# Swapping residues in a nanobody against a peptidase M15A domain

The target was the peptidase M15A C-terminal domain-containing protein from Betaproteobacteria.

Target sequence: MNTSPQLSPHFSLREFTASQTAALYNIDNSLPVNMLENAAYTCEQLEKVRAILGNNPLIITSGWRNPALNKAVGGSASSDHATARAVDIRCPKFGTARTIARTLAASNIEFDQLILESPTLPSAWVHIGFRKGANRRQVLTKFAGNKTYFAGIK

Starting nanobody, numbered sequentially rather than by an antibody scheme: EVQLVESGGGLVQAGGFLRLSCELRGSTLGNAYMAWFRQAPGKEREFVAGMDEGTRYAEFVKGRFTISRDNAKSTVYLQMSSLKPEDTAIYFCARENTDPNLSPGAPLFYWGRGTQVTVSS

Backbone model:
Amino acid sequence: MNTSPQLSPHFSLREFTASQTAALYNIDNSLPVNMLENAAYTCEQLEKVRAILGNNPLIITSGWRNPALNKAVGGSASSDHATARAVDIRCPKFGTARTIARTLAASNIEFDQLILESPTLPSAWVHIGFRKGANRRQVLTKFAGNKTYFAGIK
Amino acid sequence: EVQLVESGGGLVQAGGFLRLSCELRGSTLGNAYMAWFRQAPGKEREFVAGMDEGTRYAEFVKGRFTISRDNAKSTVYLQMSSLKPEDTAIYFCARENTDPNLSPGAPLFYWGRGTQVTVSS
């Protein structure tokens, strides 16, 4: 059994906080106690995402980011990753980032933002964030090297 | 106006089969993502099958359903076999809104009204 605590049936604290950038720069990206409620809620929503995507394993490429890590990856100061309310995911057994984004946008799952990131690259991913009681269901596309967020799934 | 009309639902015994149809009016299928979702009473709407350049299925399908399309008839199908009581639901067809000038308030998907599938034991 994995020794990391579970935040939800399929998602562990380790995978929500793991970061290659944190390891490279010796950043302690441990989840503080005051973020635990947000992390648990986010992972609870990820269980719904997982089910919508056919119960295929989700790969969390980025979840919680403490301030040092968020700066190191070039994240916005207002990033929902910095409050444990967002994750970057892939699900290769289900499909591409574009197909994932299309499927989630068609579902009735409540989310704040759903962003298709870098869809022209093999490294494309989906960013999904949750703001309990304040979700916008905003669907956007962001291309690598472009500052503009486009409405919808491009 | 884009309109989706589902048909082919009904009552069937467990182990039976149905073919659902979703006719698109007011546009062509084109390259649009087409999907089937279902909703049982008291449950959230859940993904069943989707189609763009390839096909995708929810894990619970386990090879029992096949999504397909006929572009000449502007129709998407869900061929259902080995039906189980837990497949009982309203089945909805969805088509991606492919408007290149999509405004923030416009729908991302067009939906049909659904067709009831009831599987008795």
């Amino acid at each position: 059994m994995n020794t990391s605590p579970q935040l939800s049936p399929h998602f562990s604290l380790r995978e929500f906080t793991a970061s290659q950038t944190a390891a490279l720069y010796n950043i302690d990206n441990s989840l503080p106690v005051n973020m635990l409620e947000n992390a648990a809620y986010t992972c609870e929503q990820l269980e719904k995402v997982r089910a919508i995507l056919g119960n295929n394993p989700l790969i969390i490429t980025s979840g919680w980011r403490n301030p040092a890590l968020n700066k190191a990856v070039g994240g916005s100061a207002s990033s929902d990753h910095a409050t444990a309310r967002a994750v970057d995911i892939r699900c290769p057994k289900f499909g591409t980032a574009r197909t994932i984004a299309r499927t989630l946008a068609a579902s009735n799952i409540e989310f704040d933002q759903l962003i298709l990131e870098s869809p022209t690259l093999p490294s494309a991913w989906v960013h999904i964030g949750f703001r309990k009681g304040a979700n916008r269901r905003q669907v956007l596309t962001k291309f690598a090297g472009n500052k503009t967020y486009f409405a919808g799934i491009k | 106006e884009v309109q989706l009309v589902e048909s082919g639902g009904g009552l069937v015994q467990a182990g039976g089969f149905l073919r659902l149809s979703c006719e698109l009016r007011g546009s062509t299928l084109g390259n649009a993502y087409m999907a089937w979702f279902r909703q049982a009473p008291g449950k959230e709407r859940e993904f069943v099958a989707g189609m763009d350049e390839g096909t995708r299925y929810a894990e619970f399908v386990k090879g029992r359903f096949t999504i397909s399309r006929d572009n000449a008839k502007s129709t998407v199908y869900l061929q259902m076999s080995s039906l189980k009581p837990e497949d009982t639901a309203i089945y909805f067809c969805a088509r991606e809104n492919t408007d290149p000038n999509l405004s923030p308030g416009a729908p991302l998907f067009y939906w049909g009204r659904g067709t009831q599938v009831t599987v008795s034991s």

All structures and binding outcomes described here were computed, not measured.

Trial 1. The starting nanobody served as the first template, the best design so far against which a swap was compared. F109L replaced an aromatic ring in its CDR3 with a smaller, branched side chain. The template had no reliably predicted placement on the target, so F109 had no known partners. The variant ranked worse and was dropped. Its placement was also uncertain, leaving no contacts to explain the result.

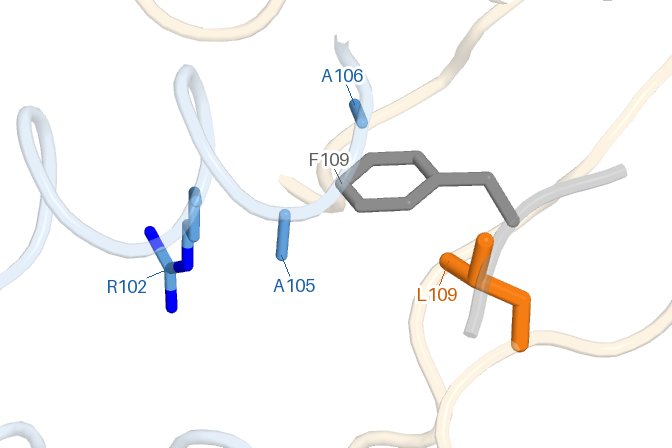
F109L beside target R102, A105 and A106, with the old side chain in gray, the new one in orange and target residues in blue. These views use one predicted model apiece and draw its polar contacts as dashes; the discussion ignores those that don't recur across predictions.

Trial 2. D52N exchanged an acid in the binder's CDR2 for a neutral amide of similar size, again at a position with no assignable contacts. Computed binding went down, and D52 stayed. The variant did not settle on the target either. The negative charge may have mattered, since little else changed, but no dependable structure showed why.

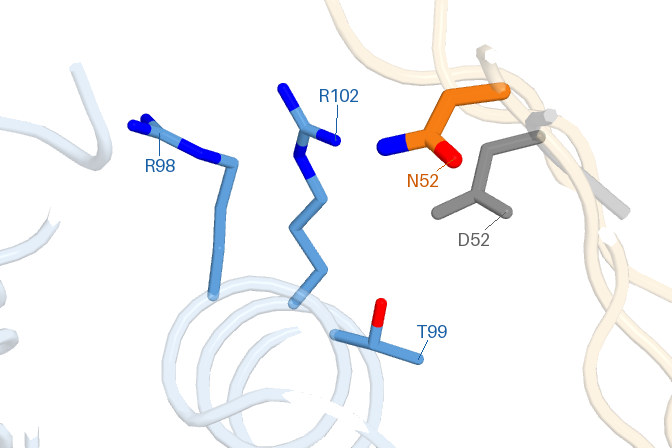
D52N with target R98, T99 and R102.

Trial 3. In the binder's CDR1, Y33E put a flexible acid in place of an aromatic residue whose partners were likewise unknown. The modelled interaction got weaker, so the template kept Y33. With the complex still uncertain, the cost could have come from losing the ring, adding the charge, or both.

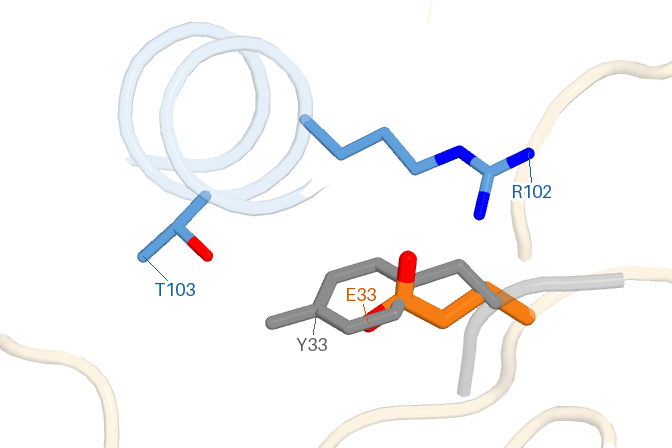
Y33E with target R102 and T103.

Trial 4. A58G removed a methyl group from the binder's CDR2, where the alanine had no established contact. This design ranked better and became the template. It could now be placed on the target, although G58 itself made no consistent contact. Glycine allows backbone angles that other residues find difficult, so it may have helped indirectly by letting the neighboring residues fit.

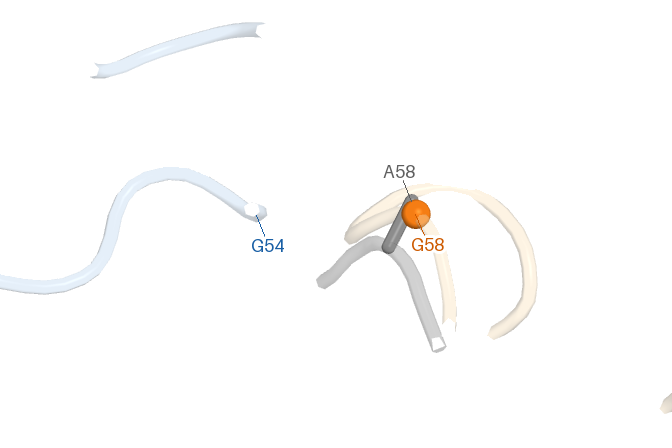
A58G with target G54.

Trial 5. E96D shortened an acidic side chain in the binder's CDR3 by one carbon. E96 had lain against R102, on a target helix, and formed a salt bridge with it. Computed binding fell sharply, and the swap was rejected. The variant no longer had a reliable placement. Because the charge was preserved, reach was the likely problem: aspartate may have been too short to meet the arginine.

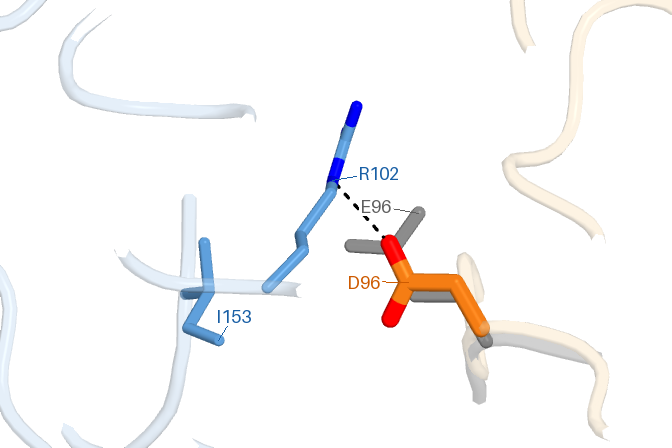
E96D with target R102 and I153.

Trial 6. R56F introduced a rigid aromatic ring into the binder's CDR2. R56 had rested against target F94 and T99 and made a hydrogen bond to the backbone of F94. The variant ranked far worse, leaving the template unchanged. No trustworthy complex emerged to show the cause, though a bulky ring may not have fitted where a flexible arginine could bend.

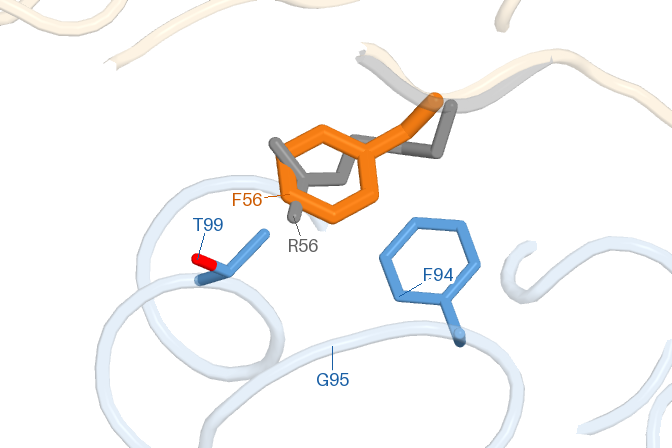
R56F laid onto the earlier design's pose, with target F94, G95 and T99.

Trial 7. R56V replaced the same arginine, with its contacts to target F94 and T99 and its backbone hydrogen bond, by a short hydrophobic residue. The modelled interaction got stronger, and V56 entered the template. Valine gave up the hydrogen bond but still touched both residues, while binder Y33 gained packing against target T103. The hydrogen bond was therefore dispensable, and a compact side chain probably let the surfaces sit together more easily.

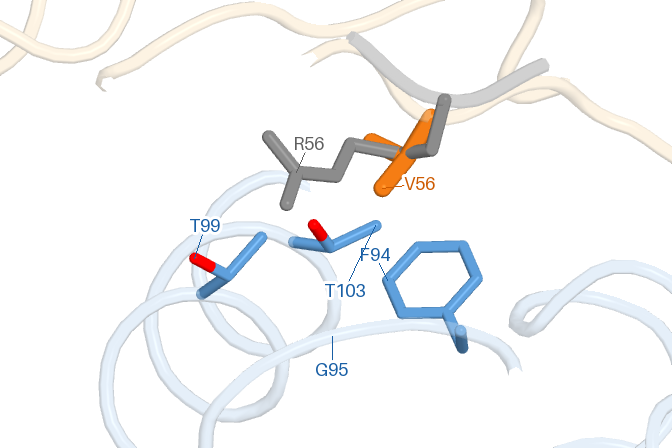
R56V with target F94, G95, T99 and T103.

Trial 8. V56A trimmed the binder's new valine, which touched target F94 and T99, to a single methyl group. Computed binding went up, and A56 was carried forward. Alanine kept the contact with F94 and lost the one with T99. Taken together, the swaps here suggested a tight space, where leaving room was worth more than touching additional residues.

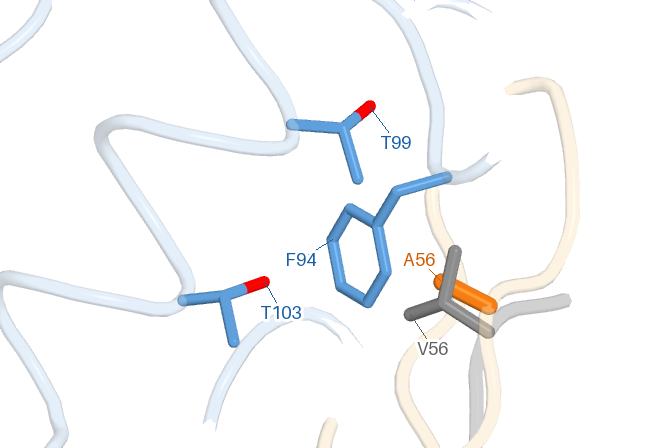
V56A with target F94, T99 and T103.

Trial 9. Y33W enlarged the binder's CDR1 aromatic residue. In this template, Y33 leaned against target R102 and hydrogen-bonded to T103. The ranking hardly moved, so tyrosine was retained. Tryptophan lacked the hydrogen bond but lay against R102, T103 and A106. Its broader contact with the helix may have roughly paid for the lost polar interaction.

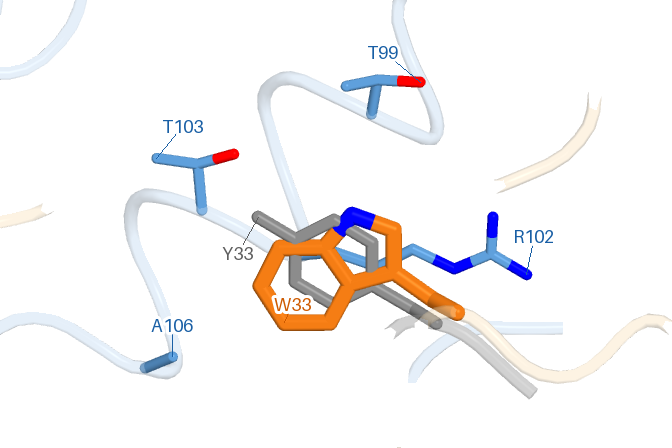
Y33W with target T99, R102, T103 and A106.

Trial 10. E59L exchanged an acid for a hydrophobic residue in the binder's CDR2. E59 had sat against G54 and N55 in a target loop. The design ranked better and took over as the template. Leucine touched the same residues, so no new partner accounted for the gain. Glutamate had formed no salt bridge there, and leucine probably covered the loop without the cost of drawing a charge partly out of water.

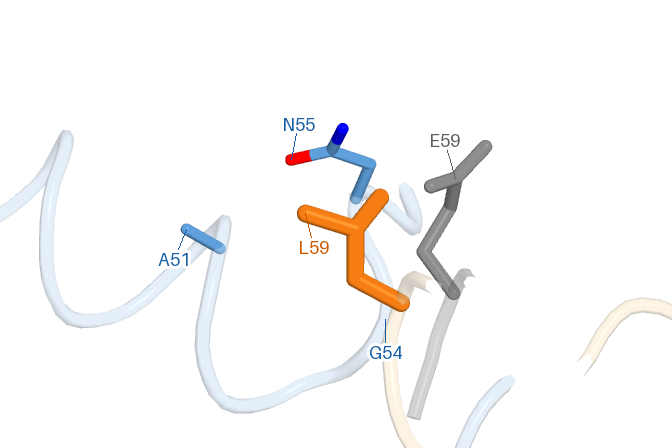
E59L with target A51, G54 and N55.

Trial 11. Y57T replaced a large aromatic residue in the binder's CDR2 with a small polar one. Y57 had only grazed target G54 and F94. The modelled interaction became much weaker, and Y57 stayed. Threonine brushed F94 and T99, but the changes spread further. Binder A56 lost its contact with target F94, binder L59 left N55 and picked up F94, and binder E96 no longer lay snugly against R102. The tyrosine may have been holding its neighbors in position despite its own faint contact.

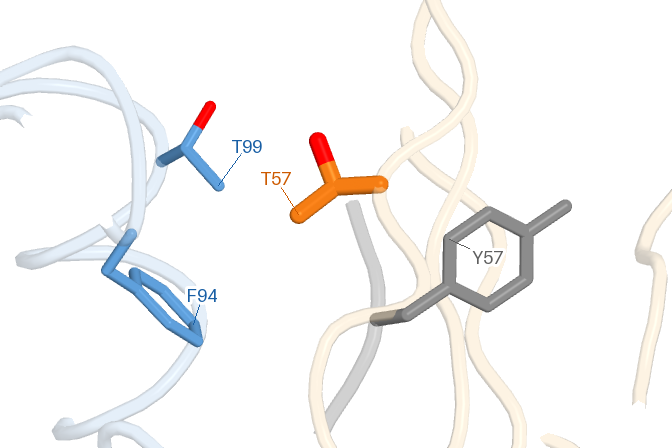
Y57T with target F94 and T99, the old binder laid onto the new pose.

Trial 12. P100D placed an acid in the binder's CDR3, where the proline's backbone had hydrogen-bonded to K154 at the target's C-terminus. Computed binding was essentially unchanged, and the template kept proline. Aspartate made the same backbone bond and added no salt bridge to the lysine. An interaction made through the backbone probably explained why such different side chains performed alike.

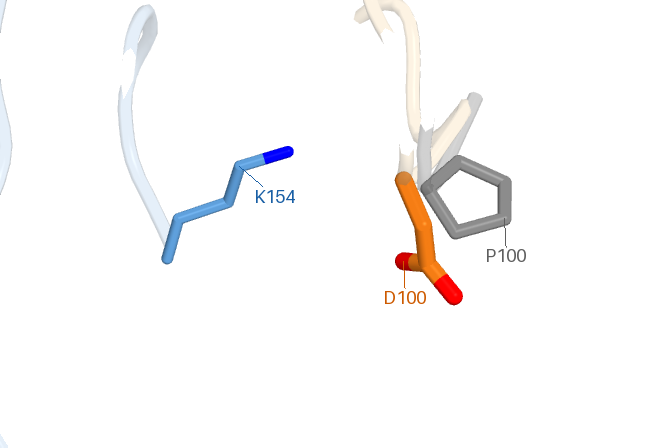
P100D with target K154.

Trial 13. G58A restored the binder's original alanine in a template that now also carried A56 and L59. G58 had been in light contact with target G54. The variant ranked far worse, so glycine remained. Alanine touched G54 just as lightly, while binder R45, in the framework, lost its packing against target N108. This distant change suggested a shift in how the nanobody sat. Glycine had now been preferred in two different backgrounds, perhaps for its backbone freedom.

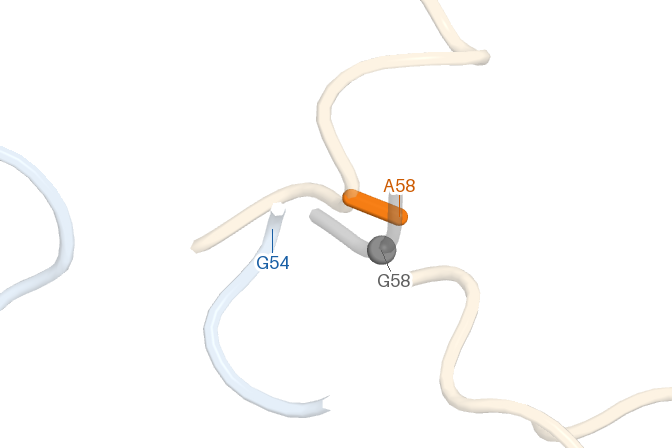
G58A with target G54.

Trial 14. D52Y put a large, neutral ring in place of the binder's CDR2 aspartate. D52 had made a hydrogen bond to target T99 and a salt bridge to R102. Computed binding dropped steeply, and the swap was discarded. The variant could not be placed with any certainty. Tyrosine could not form the salt bridge and may also have crowded the helix. The earlier loss with the similarly sized asparagine, though seen in an uncertain complex, also pointed to a role for the charge.

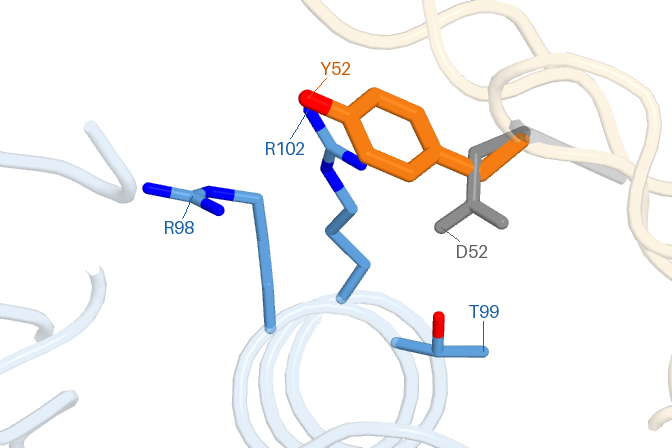
D52Y laid onto the earlier design's pose, with target R98, T99 and R102.

Trial 15. T55G removed the side chain of a binder CDR2 residue that had only skimmed target F94. The modelled interaction weakened greatly, and T55 was kept. Glycine made no lasting contact. Binder Y57 came to rest against target F94, G95 and T99, while binder A56 lost F94 and binder L59 lost N55. Threonine probably helped maintain the shape of CDR2, and the new tyrosine contacts did not make up for the rearrangement.

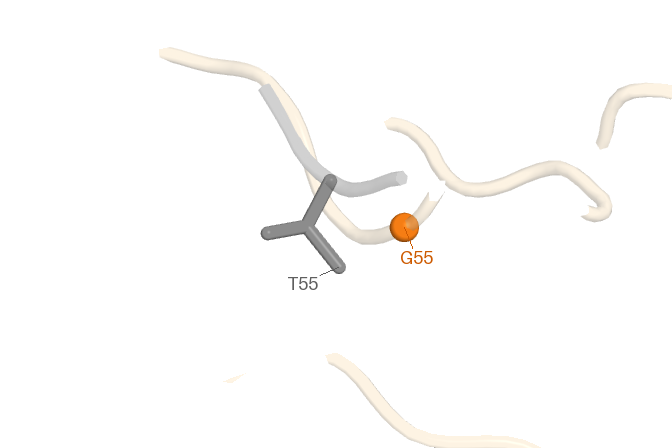
Close-up of T55G, with no target residue near enough to be drawn.

Trial 16. L59F substituted an aromatic ring for the binder's CDR2 leucine, which lay against target G54 and N55. The two designs ranked about equally, and leucine stayed in the template. Phenylalanine touched the same loop residues. This patch seemed to accept either hydrophobic side chain, with nothing to gain from the larger one.

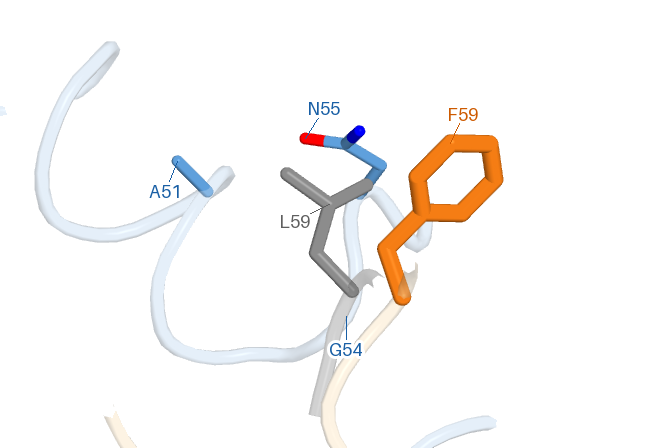
L59F with target A51, G54 and N55.

The best design overall was the template from trial 10, carrying R56A, A58G and E59L, all in CDR2. It ranked far better than the starting nanobody, and its interface was predicted with confidence.

Final nanobody: EVQLVESGGGLVQAGGFLRLSCELRGSTLGNAYMAWFRQAPGKEREFVAGMDEGTAYGLFVKGRFTISRDNAKSTVYLQMSSLKPEDTAIYFCARENTDPNLSPGAPLFYWGRGTQVTVSS

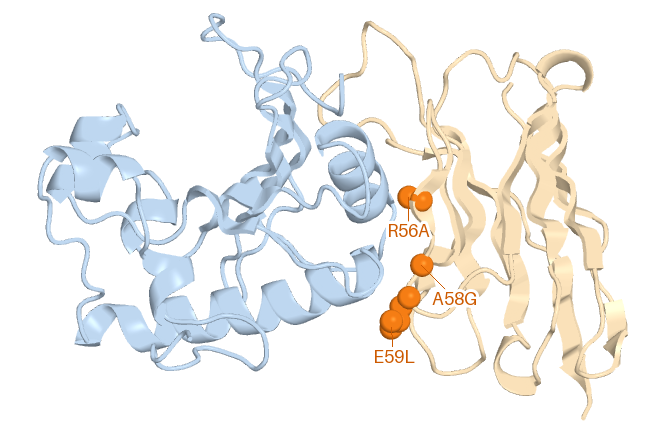
The whole final complex, with the target in pale blue, the binder in pale orange and the side chains that differ from the start as orange spheres.

The predictions favored a binder built around the target helix that carries T99, R102, T103, A105 and A106. Target R102 called for acidic partners of suitable length: binder D52, which also hydrogen-bonded to T99, and binder E96. Neutral replacements at 52 and a shorter acid at 96 were disfavored. Aromatic residues covered the same helix, with tyrosine or tryptophan at binder position 33 and F109 against R102, A105 and A106. Glutamate at 33 and leucine at 109 ranked worse, although both were tried before the complex had a reliable placement.

The binder's framework also contributed in the model, though it was never varied. F37 met target A106 and S107, F47 met F94 and T103, W111 met A106, and R45 hydrogen-bonded to N108 and the backbone of A106. In CDR3, L108 touched target V139, and position 100 reached K154 through its backbone with either proline or aspartate.

Beside target F94, the predictions favored a small side chain at binder position 56, with alanine ahead of valine, arginine and especially phenylalanine. Over target G54 and N55, they favored a hydrophobic residue at binder position 59 rather than an acid. They also favored keeping binder T55, Y57 and G58, which hardly touched the target but appeared to position the residues that did. Shrinking T55 or Y57, or adding a side chain at G58, were all changes to avoid.